Client: The target is a DUF7668 domain-containing protein from Gammaproteobacteria, with the sequence MIIEPRAVKDEESAHPIAGSWRPIFRDVVKAFAEDDFELSQVVPGVAPVDPSIASQNRAYVRNYGELLVELPEDTWATSCAQWMGQHWEVLVDLYIKGEGASDLVLTGHINELNGKPQFTVGLIYVP

The starting nanobody, numbered sequentially, is EVQLVESGGGLVQAGGSLRLSCVASGITDNIGLAAWYRQPPGNERDWVATIFGGILRYADSVKGRFTVSRDNAKNTLYLQMNSLEPEDTATYYCWDEYHQIWGQGTLVTVSS

Structure prediction before any mutation:
């Protein structure tokens, strides 16, 4: 029996991505896989994307040379969140067509707004 | 207003070391997820390293040579660069993910 993790407010260590947040990340990455780095289609739980972040992420993924796919369940074993005292910082491992796991990581942060998470898209990078 | 200021760049011989600093001002909390990027002359800005809580991640090209760290009391992010190579020549920028801001950069030139 796998119990999905709750959001953890622990300043000492990173924890798995909360189960309740996972649809937000899946929707974001689905949009990126469709070349919509601006999230021109409104994604519930996501703040508007800074145009410069969207442009940089599109260029970076294109230069990587592979096609993003929707997030599989495997990402939750390695993706993580860190509570910073008033918000969470997140790292979400991205996957590519044909090869599965990639070196690409989506970053960003989660704020709690009226008890609900709101994700702000950060930079995608290759470790 | 939040600002990031990098320092510590300069001219160094191959095999040498430099320590870069990134000081955040206008912040009422600690720097959270933060990263170093670099832009070689005439090239795009490349990711170098990320510090995220207790997690440290590095680009393959710098693993084993560079170490990122921070001093929360000073709101300062550091990049220790050892065994520098001419290919490390670039302007180095720090990035604060939460505030989504860049510093102005500090130039590192590695001569052979």
């Amino acid at each position: 029996m796998i119990i999905e993790p709750r959001a953890v407010k622990d300043e000492e260590s990173a924890h798995p991505i909360a189960g309740s947040w996972r649809p937000i990340f899946r929707d974001v990455v689905k949009a990126f896989a469709e070349d919509d780095f601006e999230l021109s289609q409104v994604v519930p739980g996501v703040a508007p994307v800074d145009p410069s972040i969207a442009s940089q992420n599109r260029a970076y993924v294109r230069n990587y040379g592979e096609l993003l796919v929707e997030l599989p369940e495997d990402t939750w074993a390695t993706s993580c969140a860190q509570w910073m005292g008033q918000h969470w910082e997140v790292l979400v491992d991205l996957y590519i067509k044909g090869e599965g796991a990639s070196d690409l990581v989506l970053t960003g942060h989660i704020n709690e707004l009226n008890g609900k998470p709101q994700f702000t898209v950060g930079l995608i990078y290759v470790p | 207003e939040v600002q990031l200021v990098e320092s510590g760049g300069g001219l160094v011989q191959a095999g040498g070391s430099l320590r870069l600093s990134c000081v955040a001002s206008g912040i009422t909390d600690n720097i959270g997820l933060a990263a170093w990027y670099r832009q070689p002359p005439g090239n795009e800005r490349d990711w170098v390293a990320t510090i995220f809580g207790g997690i440290l991640r590095y680009a393959d090209s710098v693993k084993g040579r560079f170490t990122v760290s921070r001093d929360n009391a000073k709101n300062t992010l550091y990049l220790q660069m050892n065994s520098l190579e001419p290919e490390d020549t670039a302007t180095y920028y720090c990035w604060d993910e939460y505030h989504q801001i860049w510093g102005q950069g500090t130039l590192v030139t590695v001569s052979s």

Consultant: Every structure and binding outcome here is predicted, and none is measured.

Client: Is the variant with Gly32 to Asn and Trp95 to Leu a stronger binder?

Consultant: No, it is predicted to be much weaker, with no reliable placement on the target. In the nanobody's CDR1, Gly32 grazes the target's Met84 and Glu89, while Trp95 in CDR3 rests against its Ile53 and Leu123. Crowding at 32 or lost hydrophobic cover at 95 could be responsible.

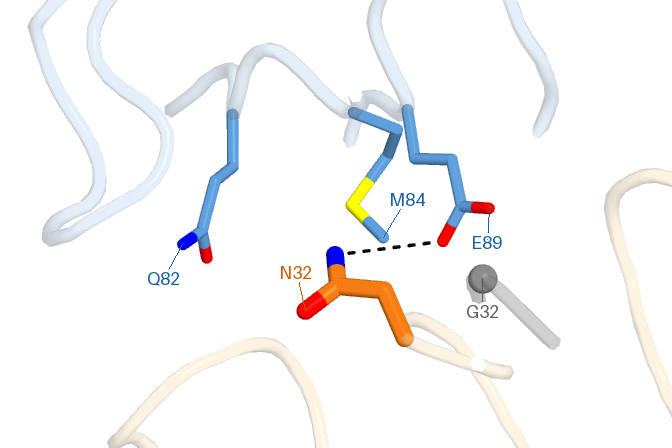
Gly32 to Asn near target Gln82, Met84 and Glu89, with old side chains gray, new ones orange and target residues blue. Dashes in these pictures mark polar contacts in a single prediction; the text follows the consensus of the predictions, so the two can differ.

Client: Judge Asp29 to Gly with Glu97 to Asp: does binding drop?

Consultant: No, predicted binding climbs sharply, and this becomes the template. Position 29 in CDR1 gives up a marginal contact with target His87. In CDR3, Asp97 keeps the hydrogen bond to target His109 and no longer crowds the negative Glu89, so the shorter acid may ease repulsion. The binder's Leu33 gains a backbone hydrogen bond to Glu89, while its Arg57 trades a salt bridge with target Asp93 for contact with Tyr125. Neither substitution can take sole credit.

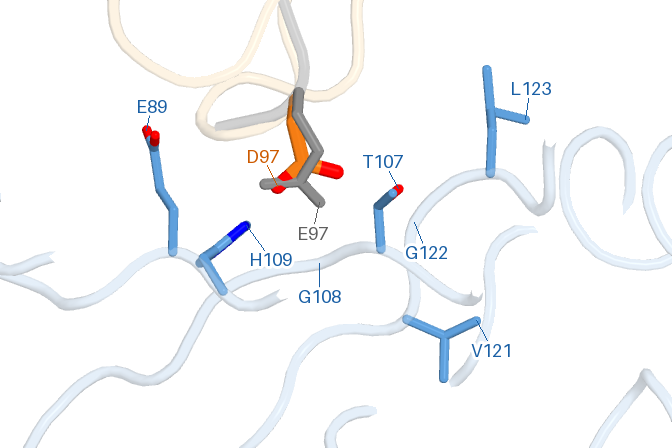
Glu97 to Asp beside target Glu89, Gly108 and His109.

Client: What is the net effect of Leu33 to Arg with Asp97 to Tyr?

Consultant: A large predicted loss, with no convincing complex. Leu33 in CDR1 lies against target Glu89 and Thr107, and Asp97 against Gly108. Both replacements are bigger and may not fit these strands.

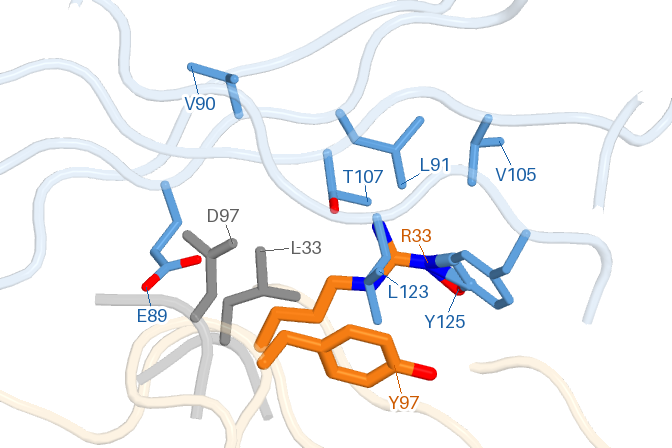
Leu33 to Arg and Asp97 to Tyr near target Glu89, Thr107 and Tyr125.

Client: Is binding lost with Trp95 to Tyr and Asp97 to Ile?

Consultant: Yes, modelled binding declines steeply. Tyr95 keeps target Leu123 but loses Ile53. Ile97 touches target Thr107, but its hydrocarbon side chain cannot hydrogen-bond to His109. The binder's Tyr98 also loses its bond to target Asn111, and Arg57 regaining its salt bridge evidently does not compensate.

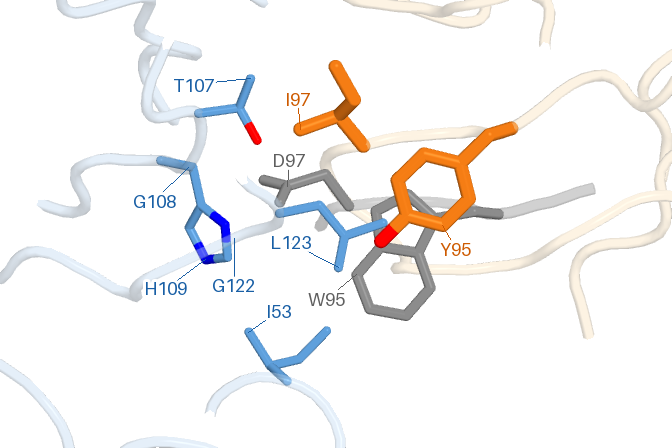
Trp95 to Tyr and Asp97 to Ile near target Ile53, Thr107, His109 and Leu123.

Client: Do Leu33 to Tyr and Tyr98 to Leu make a stronger binder?

Consultant: No, a far weaker one is predicted. Tyr33 keeps leucine's contacts. Leu98 in CDR3 still meets target His87 and His109 but cannot make the hydrogen bond to Asn111, and binder positions 50 and 57 lose target Tyr125. The missing hydroxyl or the bulk at 33 may be to blame.

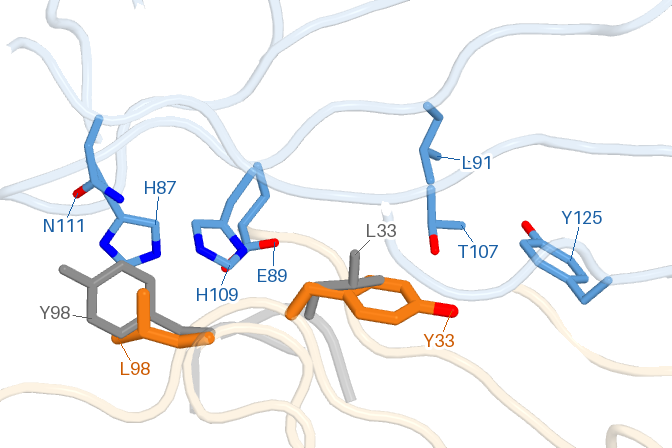
Leu33 to Tyr and Tyr98 to Leu near target His87, Glu89, His109 and Asn111.

Client: Does binding drop with Thr50 to Met and Gly53 to Ala?

Consultant: No, it is expected to hold steady. In CDR2, Met50 keeps target Tyr125 and reaches Leu91, while Ala53 presses on Gln82, which glycine only brushes. The extra contact brings no clear benefit, so the template stays.

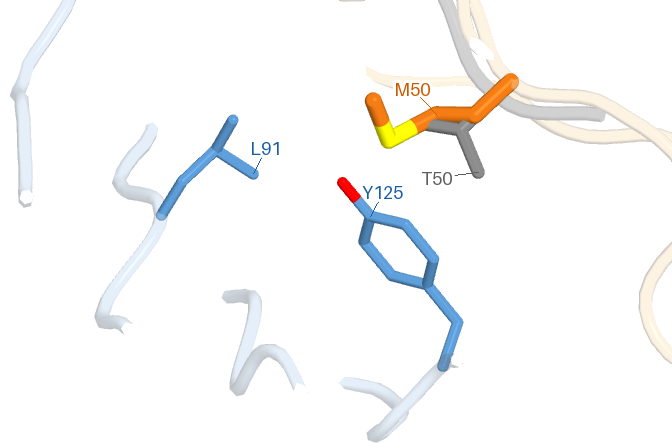
Thr50 to Met beside target Leu91 and Tyr125.

Client: What is the net effect of Gly32 to Tyr with Leu33 to Gln?

Consultant: A heavy computed loss, with no dependable docking. A large ring replaces glycine beside target Met84 and Glu89, and a polar amide replaces the leucine against Thr107. Either could unsettle CDR1.

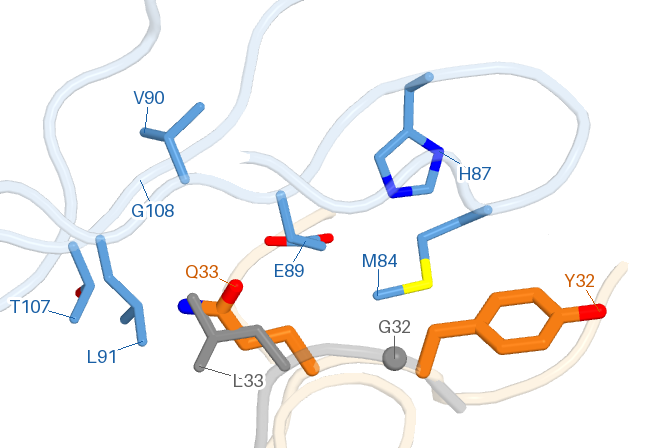
Gly32 to Tyr and Leu33 to Gln near target Met84, Glu89 and Thr107.

Client: Is binding lost with Gly54 to Asp?

Consultant: No, it is preserved in the prediction. Neither residue makes lasting contact with the target from this CDR2 position, which probably explains the tolerance. The template keeps glycine.

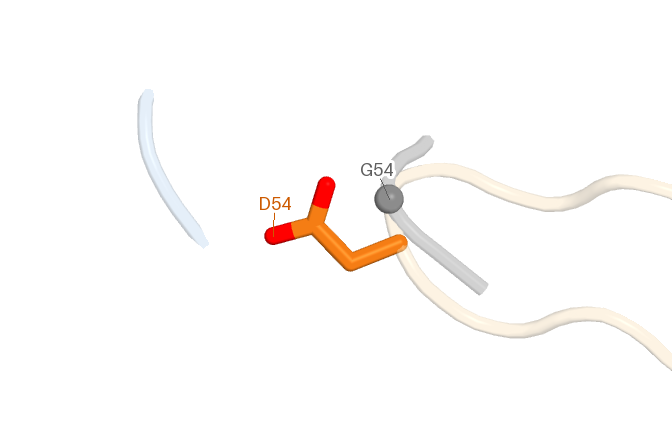
Gly54 to Asp, with no target residue close enough to draw.

Client: Is the variant with Thr50 to Lys and Asp97 to Arg stronger?

Consultant: No, it is modelled as much weaker and finds no credible pose. Long, positive side chains replace the threonine against target Tyr125 and the aspartate bonded to His109. Arginine might seem suited to the target's nearby Glu89, but any attraction fails to rescue this pair.

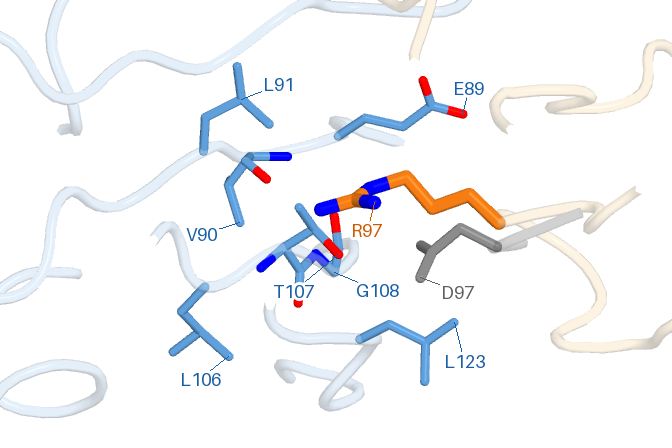
Asp97 to Arg, laid onto the earlier design's pose, near target Glu89, Thr107 and Gly108.

Client: Judge Arg57 to His: does binding drop?

Consultant: No, predicted binding climbs, and this is the new template. Arginine in CDR2 simply leans on target Tyr125. Histidine keeps that contact, adds a hydrogen bond to it and reaches Pro127. A compact polar ring seems to suit this end of the target's chain.

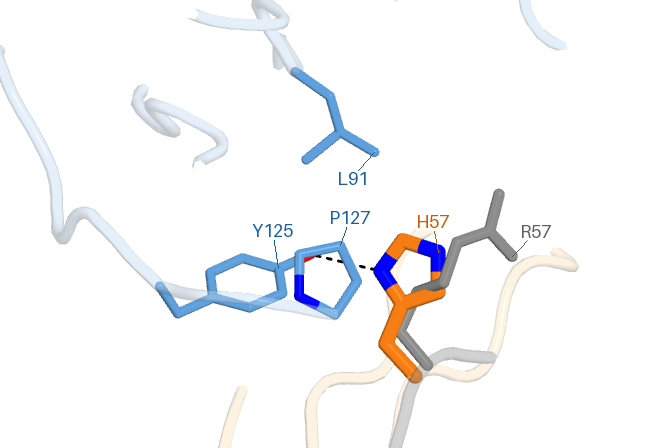
Arg57 to His near target Leu91, Tyr125 and Pro127.

Client: What is the net effect of Trp95 to Met with Asp97 to Leu?

Consultant: A large predicted loss, and no trustworthy placement. The variant removes both the aromatic ring over target Ile53 and Leu123 and the side chain that bonds to His109, so their costs cannot be separated.

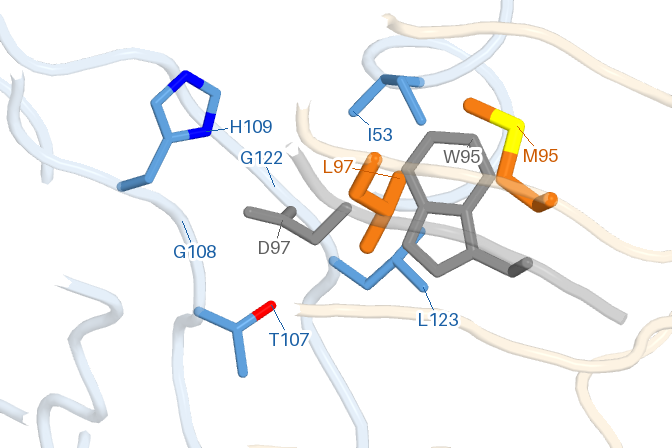
Trp95 to Met and Asp97 to Leu near target Ile53, His109 and Leu123.

Client: Is binding lost with Thr50 to Val and Phe52 to Tyr?

Consultant: Yes, computed binding falls a long way. Val50 still touches target Tyr125. In CDR2, Phe52 spans target Cys80, Gln82, Glu89, Val90 and Leu91, whereas Tyr52 keeps only Leu91. The added hydroxyl may displace the ring, and new contacts between framework Trp47 and target Tyr60 suggest the binder shifts.

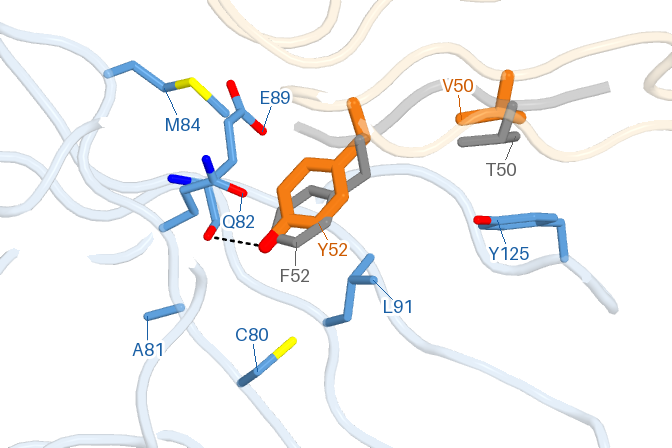
Thr50 to Val and Phe52 to Tyr near target Cys80, Gln82, Leu91 and Tyr125.

Client: Is the Leu33 to His variant a stronger binder?

Consultant: No, it is predicted to be far weaker. Histidine still meets target Glu89 and Thr107, and a side-chain hydrogen bond to Glu89 replaces the backbone one. The binder's Asp97 also moves near that like charge. These modest changes hardly explain so large a fall, though a polar ring may fit poorly here.

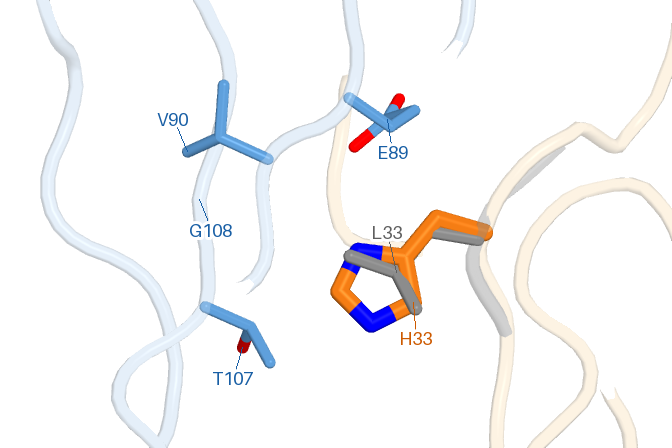
Leu33 to His beside target Glu89 and Thr107.

Client: Does binding drop with Leu33 to Phe?

Consultant: Yes, it drops in the prediction, though less than with histidine. Phenylalanine keeps target Glu89 and Thr107 and adds Tyr125, but the backbone bond disappears and the binder's Asp97 again nears Glu89. Leucine's shape seems to matter as well as its hydrophobicity.

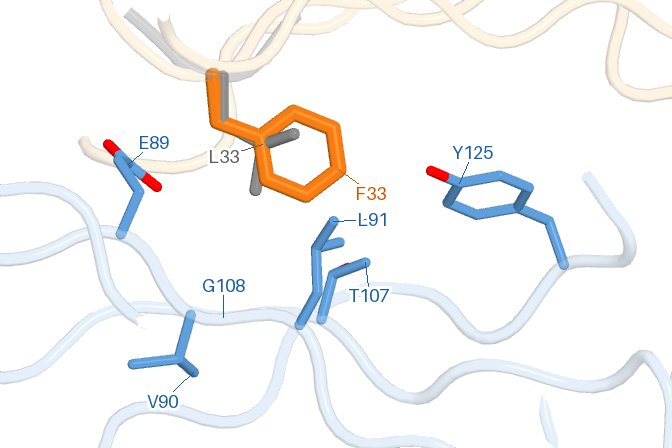
Leu33 to Phe near target Glu89, Thr107 and Tyr125.

Client: What is the net effect of Gly53 to Ser?

Consultant: No net effect is predicted, so glycine stays. Serine turns a glancing contact with target Gln82 into a closer one with a hydrogen bond, which perhaps only replaces bonds to water.

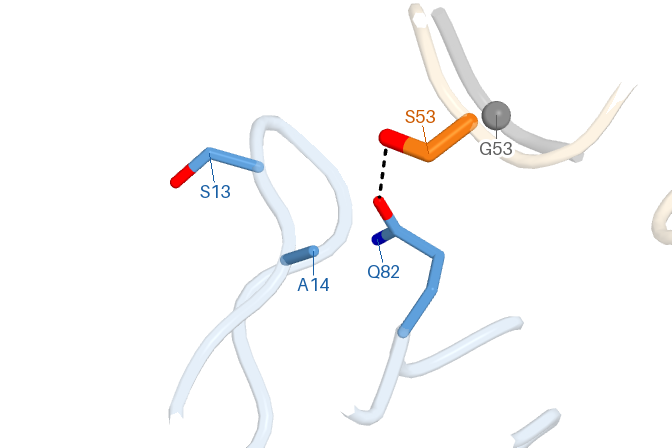
Gly53 to Ser near target Ala14 and Gln82.

Client: Is binding lost with Trp95 to Phe?

Consultant: No, modelled binding is preserved. Phenylalanine covers target Ile53 and Leu123 as tryptophan does, and the binder's Leu33 picks up target Gly108. A smaller nonpolar ring appears sufficient, though the template keeps tryptophan.

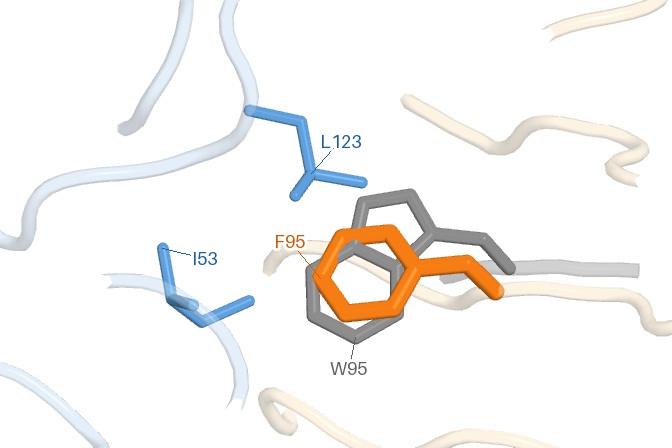
Trp95 to Phe against target Ile53 and Leu123.

Client: Do Ile31 to Leu and Phe52 to Val make a stronger binder?

Consultant: Yes, it is predicted to be stronger, and becomes the template. Leu31 in CDR1 grazes target His87 as well as Met84. Val52 keeps only Gln82 and Glu89 of phenylalanine's partners, but the binder's Asn30 gains a hydrogen bond to the backbone of target Met84. The loops may settle better, though neither substitution is tested alone. The binder's Asp97 now touches Glu89, so that like charge can evidently be tolerated.

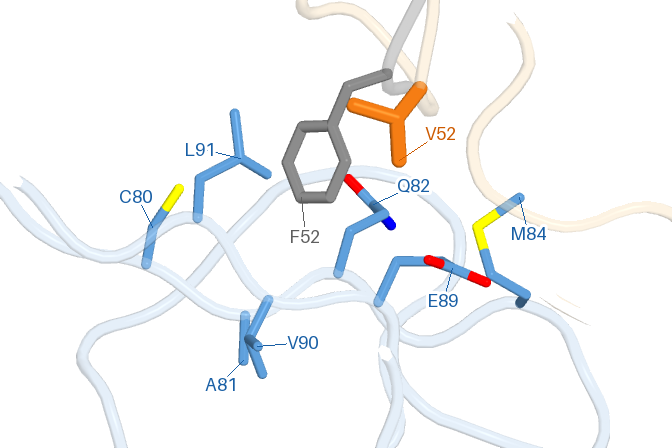
Phe52 to Val near target Cys80, Gln82, Glu89 and Leu91.

Client: Judge Asn30 to Trp with Asp97 to Ser: does binding drop?

Consultant: Yes, predicted binding drops. Trp30 loses the bond to target Met84 and finds no stable partner. Ser97 only skims target Glu89 and His109, where aspartate makes side-chain and backbone hydrogen bonds with His109. A new backbone bond from the binder's Leu31 to target His87 apparently falls short of compensating.

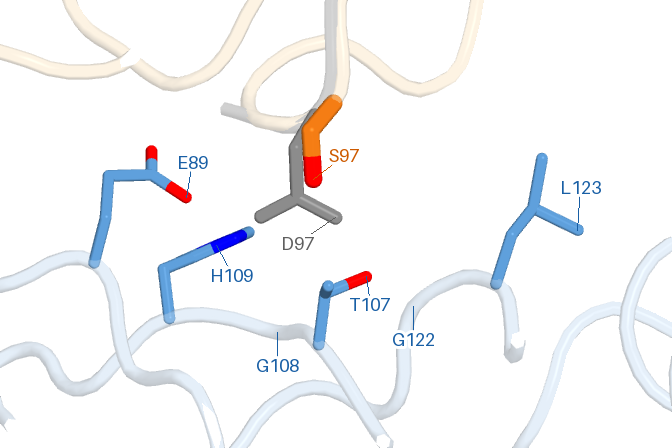
Asp97 to Ser near target Glu89, Gly108 and His109.

Client: What is the net effect of Asp97 to Ser alone?

Consultant: A net loss in predicted binding. Serine removes the charge conflict and hydrogen-bonds to target Glu89, but gives up Gly108 and the bonds to His109. Those contacts seem worth more than the repulsion costs.

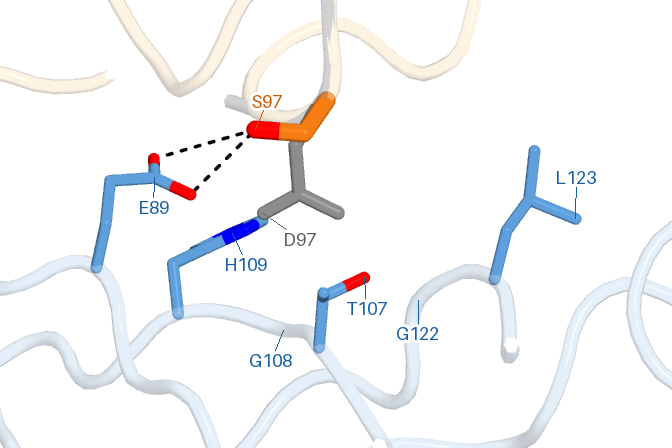
Asp97 to Ser beside target Glu89, Thr107 and His109.

Client: Which design is best overall?

Consultant: The one carrying Asp29 to Gly, Ile31 to Leu, Phe52 to Val, Arg57 to His and Glu97 to Asp. It is predicted to bind far better than the start, with a confidently modelled interface. Its sequence is EVQLVESGGGLVQAGGSLRLSCVASGITGNLGLAAWYRQPPGNERDWVATIVGGILHYADSVKGRFTVSRDNAKNTLYLQMNSLEPEDTATYYCWDDYHQIWGQGTLVTVSS

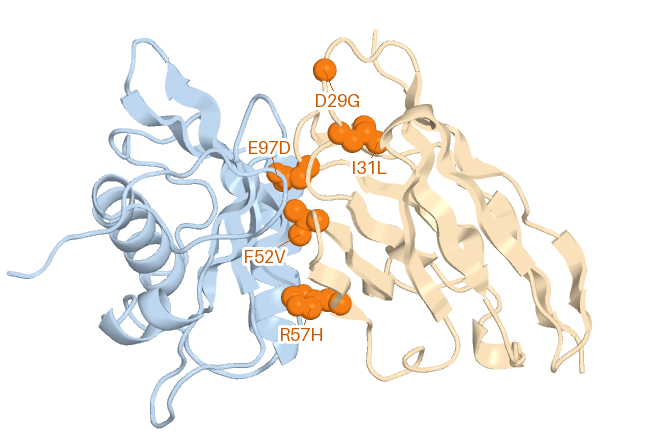
The final complex, with the target pale blue, the binder pale orange and side chains that differ from the start as orange spheres.

Client: What does this target want from a binder?

Consultant: In CDR3, the predictions favor aspartate at 97, bonded to target His109, and tryptophan or phenylalanine at 95, covering Ile53 and Leu123. They also retain Tyr98, bonded to target Asn111, and Gln100, bonded to the Val121 backbone. In CDR1 they favor leucine at 33 against target Glu89 and Thr107, with Asn30 reaching Met84. In CDR2 they favor histidine at 57 against target Tyr125 and Pro127, and valine at 52 when paired with the binder's Leu31. The untested framework residues Tyr37, Trp47 and Trp102 supply aromatic contact with target Leu123 and Tyr125 to Pro127.

Binder positions 53 and 54 tolerate the small substitutions tried, without predicted gain. The predictions argue against rings at 33 and serine at 97. Less certainly, because these come only in pairs, they disfavor enlarging Gly32, tyrosine at 52, and hydrophobic or bulky residues at 97.